The target is a DUF6984 family protein from Paraburkholderia: MLRQLTEGETAFIRQIASRLEPADGERLLSDLACARAESQLEDGSLVHFYLDGYVRPAHVGQHTFPFEGRLTDADGAAVCVLLFADPGNRLLELEFLRWADGYLQGPDWATLQIVVKPSPL

The starting binder is a nanobody: QVQLQESGGGLVQAGGSLRLSCAASGRDFDRLTIGWFRQAPGKEREFVAAVKIAFGKTYYADSVKGRFTISRDNAKNTVFLQMNSLKPEDTAVYYCAGYHYNRYVYVEEEYEYWGKGTQVTVSS

Predicted starting complex, target first:
Amino acid sequence: MLRQLTEGETAFIRQIASRLEPADGERLLSDLACARAESQLEDGSLVHFYLDGYVRPAHVGQHTFPFEGRLTDADGAAVCVLLFADPGNRLLELEFLRWADGYLQGPDWATLQIVVKPSPL
Amino acid sequence: QVQLQESGGGLVQAGGSLRLSCAASGRDFDRLTIGWFRQAPGKEREFVAAVKIAFGKTYYADSVKGRFTISRDNAKNTVFLQMNSLKPEDTAVYYCAGYHYNRYVYVEEEYEYWGKGTQVTVSS
């Protein structure tokens, strides 16, 4: 069921947009303004975004924005949150990647730190 | 969807080594956990090792700790299981398996994708 983005999701996306090159940041903020969200998994660890009026490219392919969030889960486990774009560089998905074994329990957005995502070598 | 293909199985003498490979194709390699299960004749399939691709965090069954090493090559979308100091009780069909997102790494039922298996036979 489609929903509005949470305050945490919105703040995270805005923080990424502020760190991008101006044209890319403006596009991400424009996407955010028309986005609705749907949680894809029961633990809330995967969120898909739907952009009003946008038809996504047919080809499968996605890439992360060059920043990631670091959070603490409810049980103290480290969590990485990633933001993905589609091939047209449009807002696509958000995923929480939990360091510890098991399902996401409740990431604490108040612990968020934004870092540059390391390039693969 | 994800497809997994094992290679590297074979016959080896006790005390020897083998390296198994698991090539992954399909979506979102970086979001996978990929691991190995094995099934000896007449026994239940059991967990061997896994790696969470995004972090490189590894997990091992107690029976293989110190002898087996799981690793990844993200450029080739491939996971390796280096098996050293092999024993006859390591004889089994080894399956590569994987899942996306956060799940329980030791629980076979959590794994969504499975390879066909590769035979490892350790002679005394």

The site combines a largely hydrophobic strand surface (the target's Cys80, Phe84 and Leu97), the acidic Glu93 and Glu95, and a loop running from Trp99 to Tyr103. All three binding loops of the nanobody, CDR1 to CDR3, reach it. Numbering is sequential along each chain, not by an antibody scheme. Every structure and outcome here is computed, not measured.

The first step changes binder arginine 31 to leucine and arginine 103 to phenylalanine. Arg31, in CDR1, forms salt bridges with target Glu93 and Glu95, while Arg103, in CDR3, lies against target Tyr103. The pair is expected to lower affinity sharply. No reliable pose emerges, perhaps because leucine cannot pair with those acids.

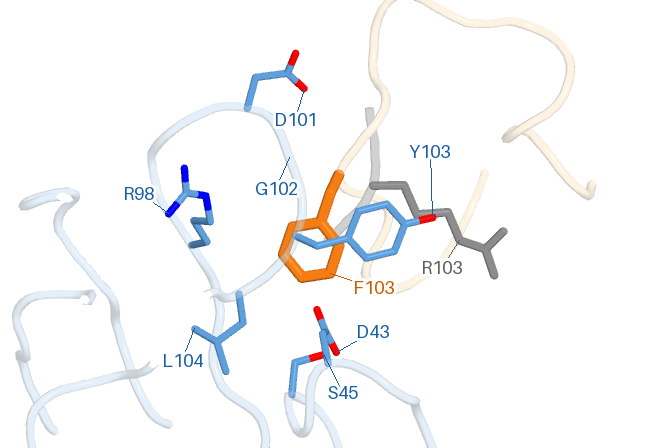
Arginine 103 to phenylalanine, overlaid on the earlier pose near target Gly102 and Tyr103, with the old side chain gray, the new orange and the target blue. The close-ups each come from a single predicted structure, whose polar contacts are dashed; the description keeps to bonds found in a majority of the models.

Next come aspartate 28 to glutamate, arginine 31 to histidine and glutamate 110 to aspartate. Binder Asp28 grazes target Gln62, Arg31 holds its salt bridges, and Glu110 hydrogen-bonds to target Tyr103. In the prediction, this binder falls far short of the running best and has no dependable pose. Histidine and aspartate may both be too short to reach the old partners.

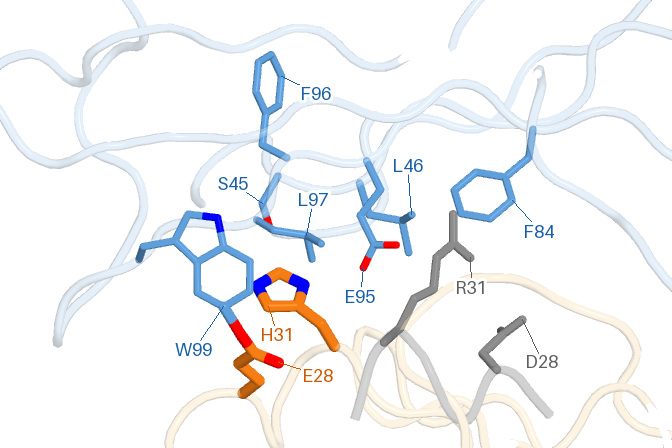
Arginine 31 to histidine and aspartate 28 to glutamate, with target Phe84 and Glu95.

Binder Lys would replace a residue that bonds backbone to backbone with target Gly102 in the next mutation, arginine 103 to lysine. It comes with tyrosine 106 to arginine, at a position skimming target Asp101. Introduce both and predicted binding improves, so they are carried forward. The contacts at both positions stay the same and do not explain the gain, although added positive charge near Asp101 may help.

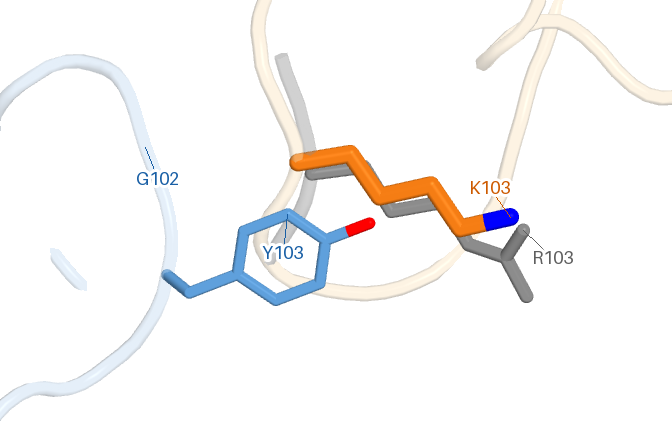
Arginine 103 to lysine, with target Gly102 and Tyr103.

The following step combines arginine 31 to asparagine, asparagine 102 to aspartate and glutamate 110 to leucine. Binder Asn102 hydrogen-bonds to the backbone of target Phe96 and Arg98, while Arg31 and Glu110 engage target Glu95 and Tyr103. This binder is predicted to stick far worse than the running best. Its pose is uncertain, and with three polar contacts disturbed, no single mutation can be blamed.

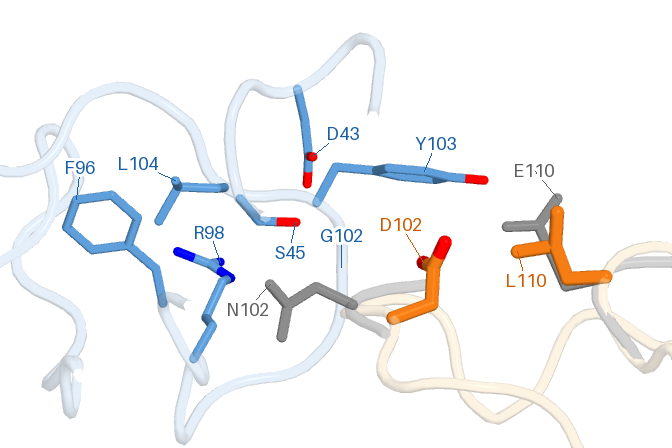
Asparagine 102 to aspartate and glutamate 110 to leucine, overlaid on the earlier pose near target Phe96, Arg98 and Tyr103.

Now phenylalanine 55 to isoleucine joins tyrosine 101 to glycine and lysine 103 to arginine. Binder Phe55, in CDR2, covers target Cys80, Leu97 and Trp99. Tyr101 rests on target Leu41, Leu46 and Glu95, and Lys103 on target Tyr103. The predicted change in binding is a large decrease, with no settled pose. Removing the tyrosine ring is a plausible cause, since glycine leaves nothing to fill its space.

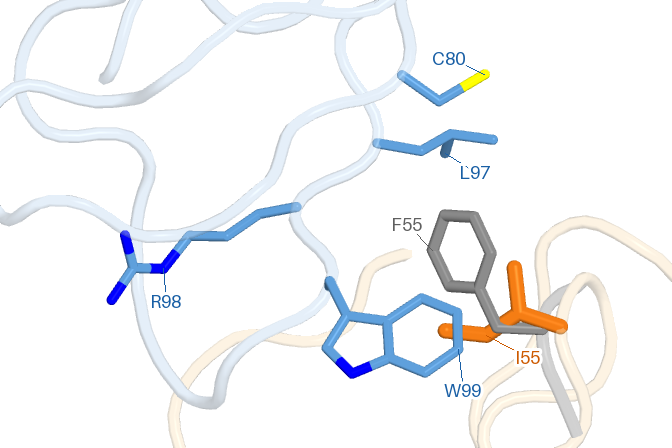
Phenylalanine 55 to isoleucine, overlaid on the earlier pose near target Cys80, Leu97 and Trp99.

Another step tries phenylalanine 55 to tyrosine, tyrosine 101 to leucine and asparagine 102 to isoleucine, changing both of those binder rings and the amide bonded to the target's backbone. Affinity is expected to drop steeply. The binder cannot be placed with confidence, possibly because isoleucine has no side-chain hydrogen bonds to offer and leucine poorly mimics a flat ring.

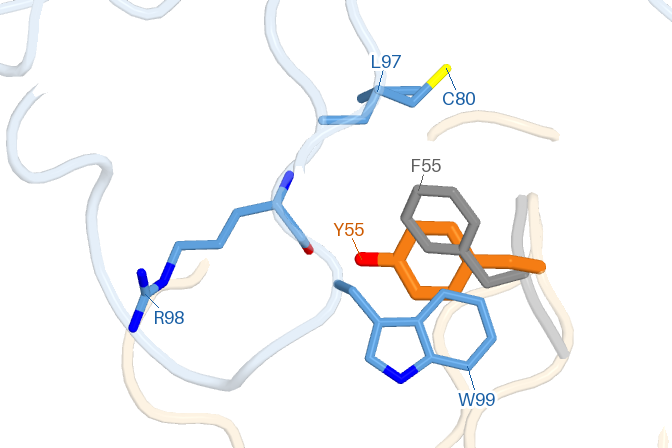
Phenylalanine 55 to tyrosine, overlaid on the earlier pose near target Cys80, Leu97 and Trp99.

Phenylalanine 55 to isoleucine returns, this time with tyrosine 104 to arginine. Binder Phe55 sits on the hydrophobic patch, and Tyr104 against target Gly102 and Tyr103. In the model, this binder outperforms the running best and replaces it. Ile55 keeps target Leu97 and Trp99, Arg104 hydrogen-bonds to target Tyr103, and binder Asn102 switches its bonds to target Asp43 and Gly102. Either mutation could supply the gain, but isoleucine is evidently tolerated here.

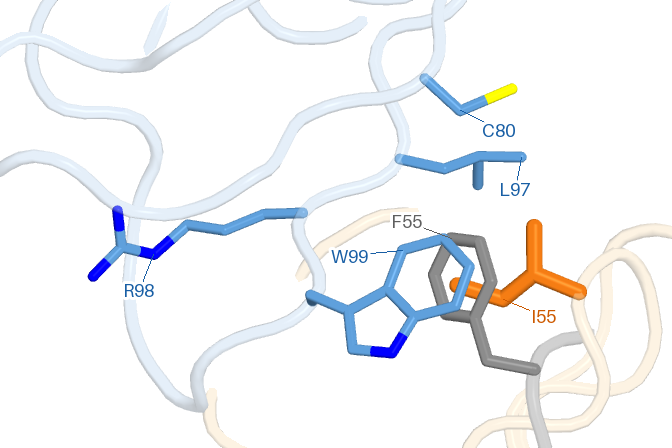
Phenylalanine 55 to isoleucine, with target Cys80, Leu97 and Trp99.

Next are aspartate 28 to asparagine, alanine 54 to methionine and valine 105 to leucine. Binder Asp28 now hydrogen-bonds to target Gln62, Ala54 scarcely reaches target Leu97, and Val105 bonds through its backbone to target Asp101. Make these changes and predicted binding rises, so all three are kept. Asn28 loses its bond and Leu105 behaves like valine, but Met54 spreads across target Leu82, Phe84 and Leu97. Covering that nonpolar surface is the likeliest benefit, though it is not tested alone.

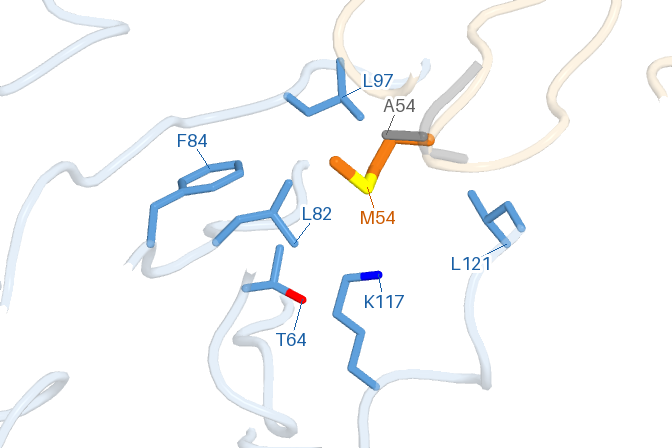
Alanine 54 to methionine, with target Leu82, Phe84 and Leu97.

The next mutations are tyrosine 101 to aspartate and leucine 105 to lysine. Binder Tyr101 lies on target Leu41, Leu46 and Glu95, and Leu105 on target Asp101. This variant is expected to hold the target far less well than the running best. No trustworthy pose results. Aspartate would put negative charge beside two leucines and another acid, probably a poor match.

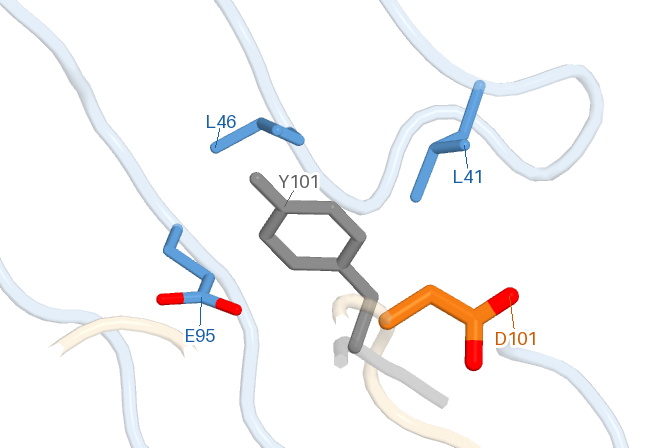
Tyrosine 101 to aspartate, with target Leu41, Leu46 and Glu95.

Arginine 27 to phenylalanine is then paired with isoleucine 55 to phenylalanine. Binder Arg27 has no lasting contact, while Ile55 touches target Leu97 and Trp99. The computed effect on binding is a decrease. Phe27 makes no steady contact either. Phe55 adds target Cys80 and Arg98, but binder Met54 loses target Phe84 and Arg31 loses target Glu93, so the larger ring may displace its neighbours.

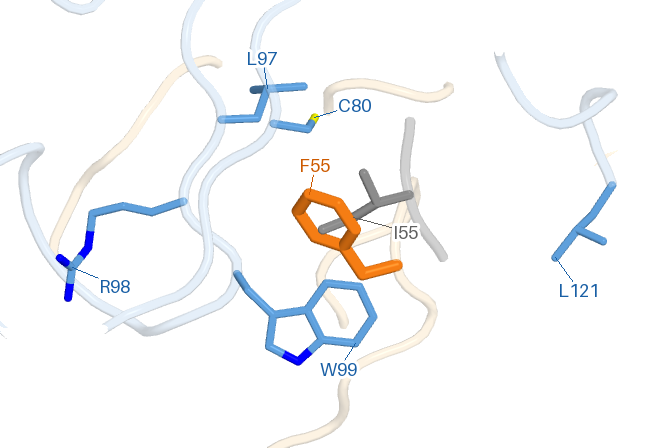
Isoleucine 55 to phenylalanine, with target Cys80, Leu97, Arg98 and Trp99.

The following step makes isoleucine 53 to leucine, asparagine 102 to leucine and leucine 105 to proline. Binder Ile53 brushes target Leu121, Asn102 bonds to the backbone of target Phe96 and Arg98, and Leu105 bonds to target Asp101. Together the mutations are expected to reduce affinity greatly. Neither new leucine keeps a steady contact. Pro105 still touches Asp101 but loses the hydrogen bond, as expected of a residue with no backbone NH.

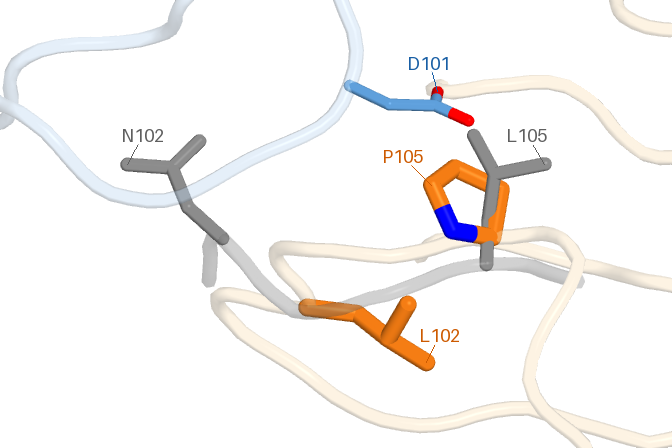
Asparagine 102 to leucine and leucine 105 to proline, with the old binder overlaid on the new pose near target Asp101.

Then come methionine 54 to isoleucine, lysine 103 to arginine and leucine 105 to valine. Binder Met54 covers the strand surface, while Lys103 and Leu105 bond to target Gly102 and Asp101. This binder is predicted to perform about like the running best, which stays in place. Ile54 reaches the same residues as methionine and Val105 keeps its bond, though Arg103 loosens. Positions 54 and 105 seem to accept more than one aliphatic shape.

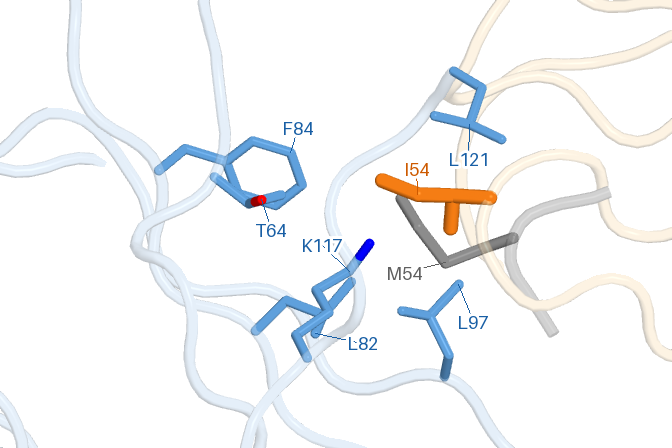
Methionine 54 to isoleucine, with target Leu82, Phe84 and Leu97.

Arginine 27 to tyrosine and asparagine 102 to tryptophan follow. Of the two binder residues, only Asn102 holds the target, through backbone hydrogen bonds to Phe96 and Arg98. Introduce this pair and predicted binding declines steeply, leaving no convincing pose. Tryptophan is probably too bulky to stand in for a small amide.

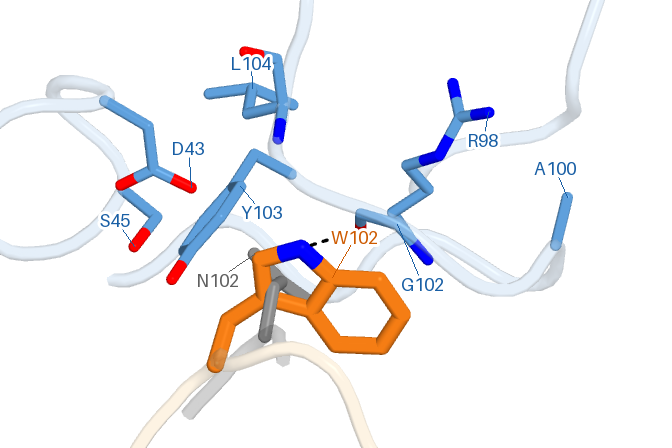
Asparagine 102 to tryptophan, with target Asp43, Ser45 and Arg98.

Another step pairs lysine 52 to glutamine with tyrosine 101 to lysine. Binder Lys52 bonds to the backbone of target Arg98 and Ala100, and Tyr101 occupies its patch of leucines and glutamate. The variant is modelled as sticking far worse than the running best. Gln52 keeps only Arg98, and Lys101 only Leu41. Even a charge complementary to target Glu95 apparently cannot replace the ring, although the two losses cannot be separated.

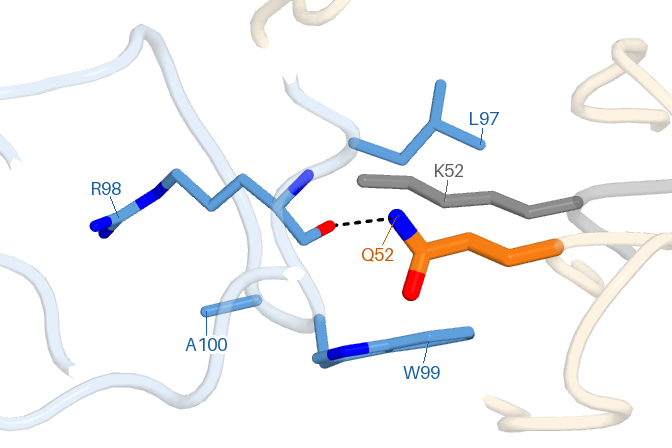
Lysine 52 to glutamine, with target Arg98 and Ala100.

Next, arginine 31 to isoleucine accompanies tyrosine 101 to proline and asparagine 102 to glycine. In the binder, Arg31 bridges the target's two glutamates, Tyr101 meets its leucines, and Asn102 bonds to its backbone. The forecast for binding is a large decrease. No clear pose forms, plausibly because charge, ring and amide disappear together.

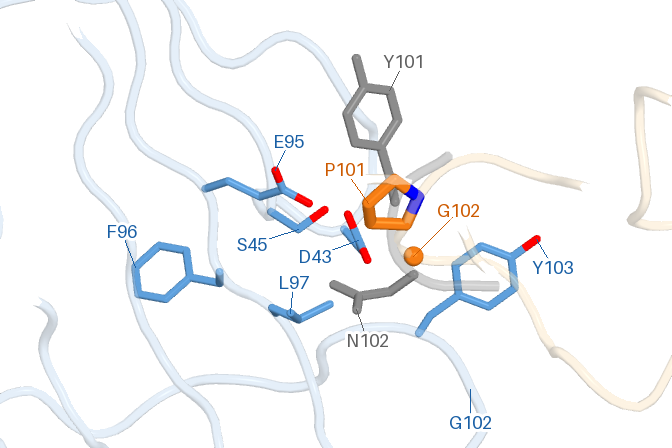
Asparagine 102 to glycine and tyrosine 101 to proline, overlaid on the earlier pose near target Glu95 and Phe96.

Asparagine 102 to histidine comes with leucine 105 to isoleucine. Binder Asn102 holds the backbone of target Phe96 and Arg98, and Leu105 holds target Asp101. The pair is expected to lower affinity. Ile105 preserves its contacts, while His102 bonds instead to the backbone of target Gly102 and leans on target Ser45, Arg98 and Tyr103. Histidine's polarity may let it compensate in part.

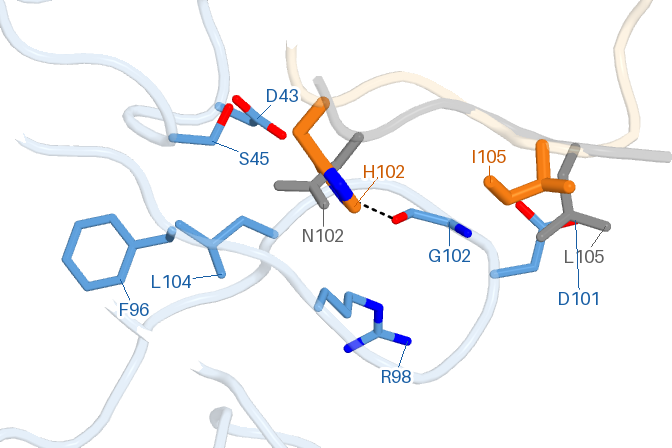
Asparagine 102 to histidine and leucine 105 to isoleucine, with target Ser45, Arg98, Asp101 and Gly102.

The best design overall comes from the eighth step and is predicted to bind far better than the start, with a confidently modelled interface. It carries Asn28, Met54, Ile55, Lys103, Arg104, Leu105 and Arg106: QVQLQESGGGLVQAGGSLRLSCAASGRNFDRLTIGWFRQAPGKEREFVAAVKIMIGKTYYADSVKGRFTISRDNAKNTVFLQMNSLKPEDTAVYYCAGYHYNKRLRVEEEYEYWGKGTQVTVSS

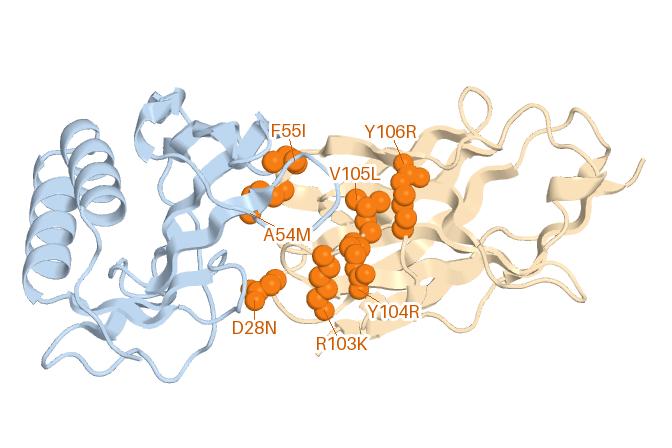
The final complex, with the target pale blue, the binder pale orange and the changed side chains as orange spheres.

The predictions favor keeping binder Arg31 against target Glu93 and Glu95, Tyr101 on target Leu41 and Leu46, and Asn102 within hydrogen-bonding reach of the target's backbone. Every variant replacing one of these fares worse, though always with other mutations present. The same caveat applies to binder Lys52, which bonds to the target's backbone, and Glu110, which bonds to target Tyr103.

On the target's Leu82, Phe84, Leu97 and Trp99, the models favor aliphatic side chains: methionine or isoleucine at binder position 54, and isoleucine at 55. Along the target's Asp101 to Tyr103, they favor basic residues at binder positions 103, 104 and 106, with Arg106 forming a salt bridge to Asp101 in the final model. Position 105 suits an aliphatic residue with a free backbone NH. What they suggest avoiding is proline at 105, loss of the charge at 31 or the ring at 101, and bulky or nonpolar side chains at 102.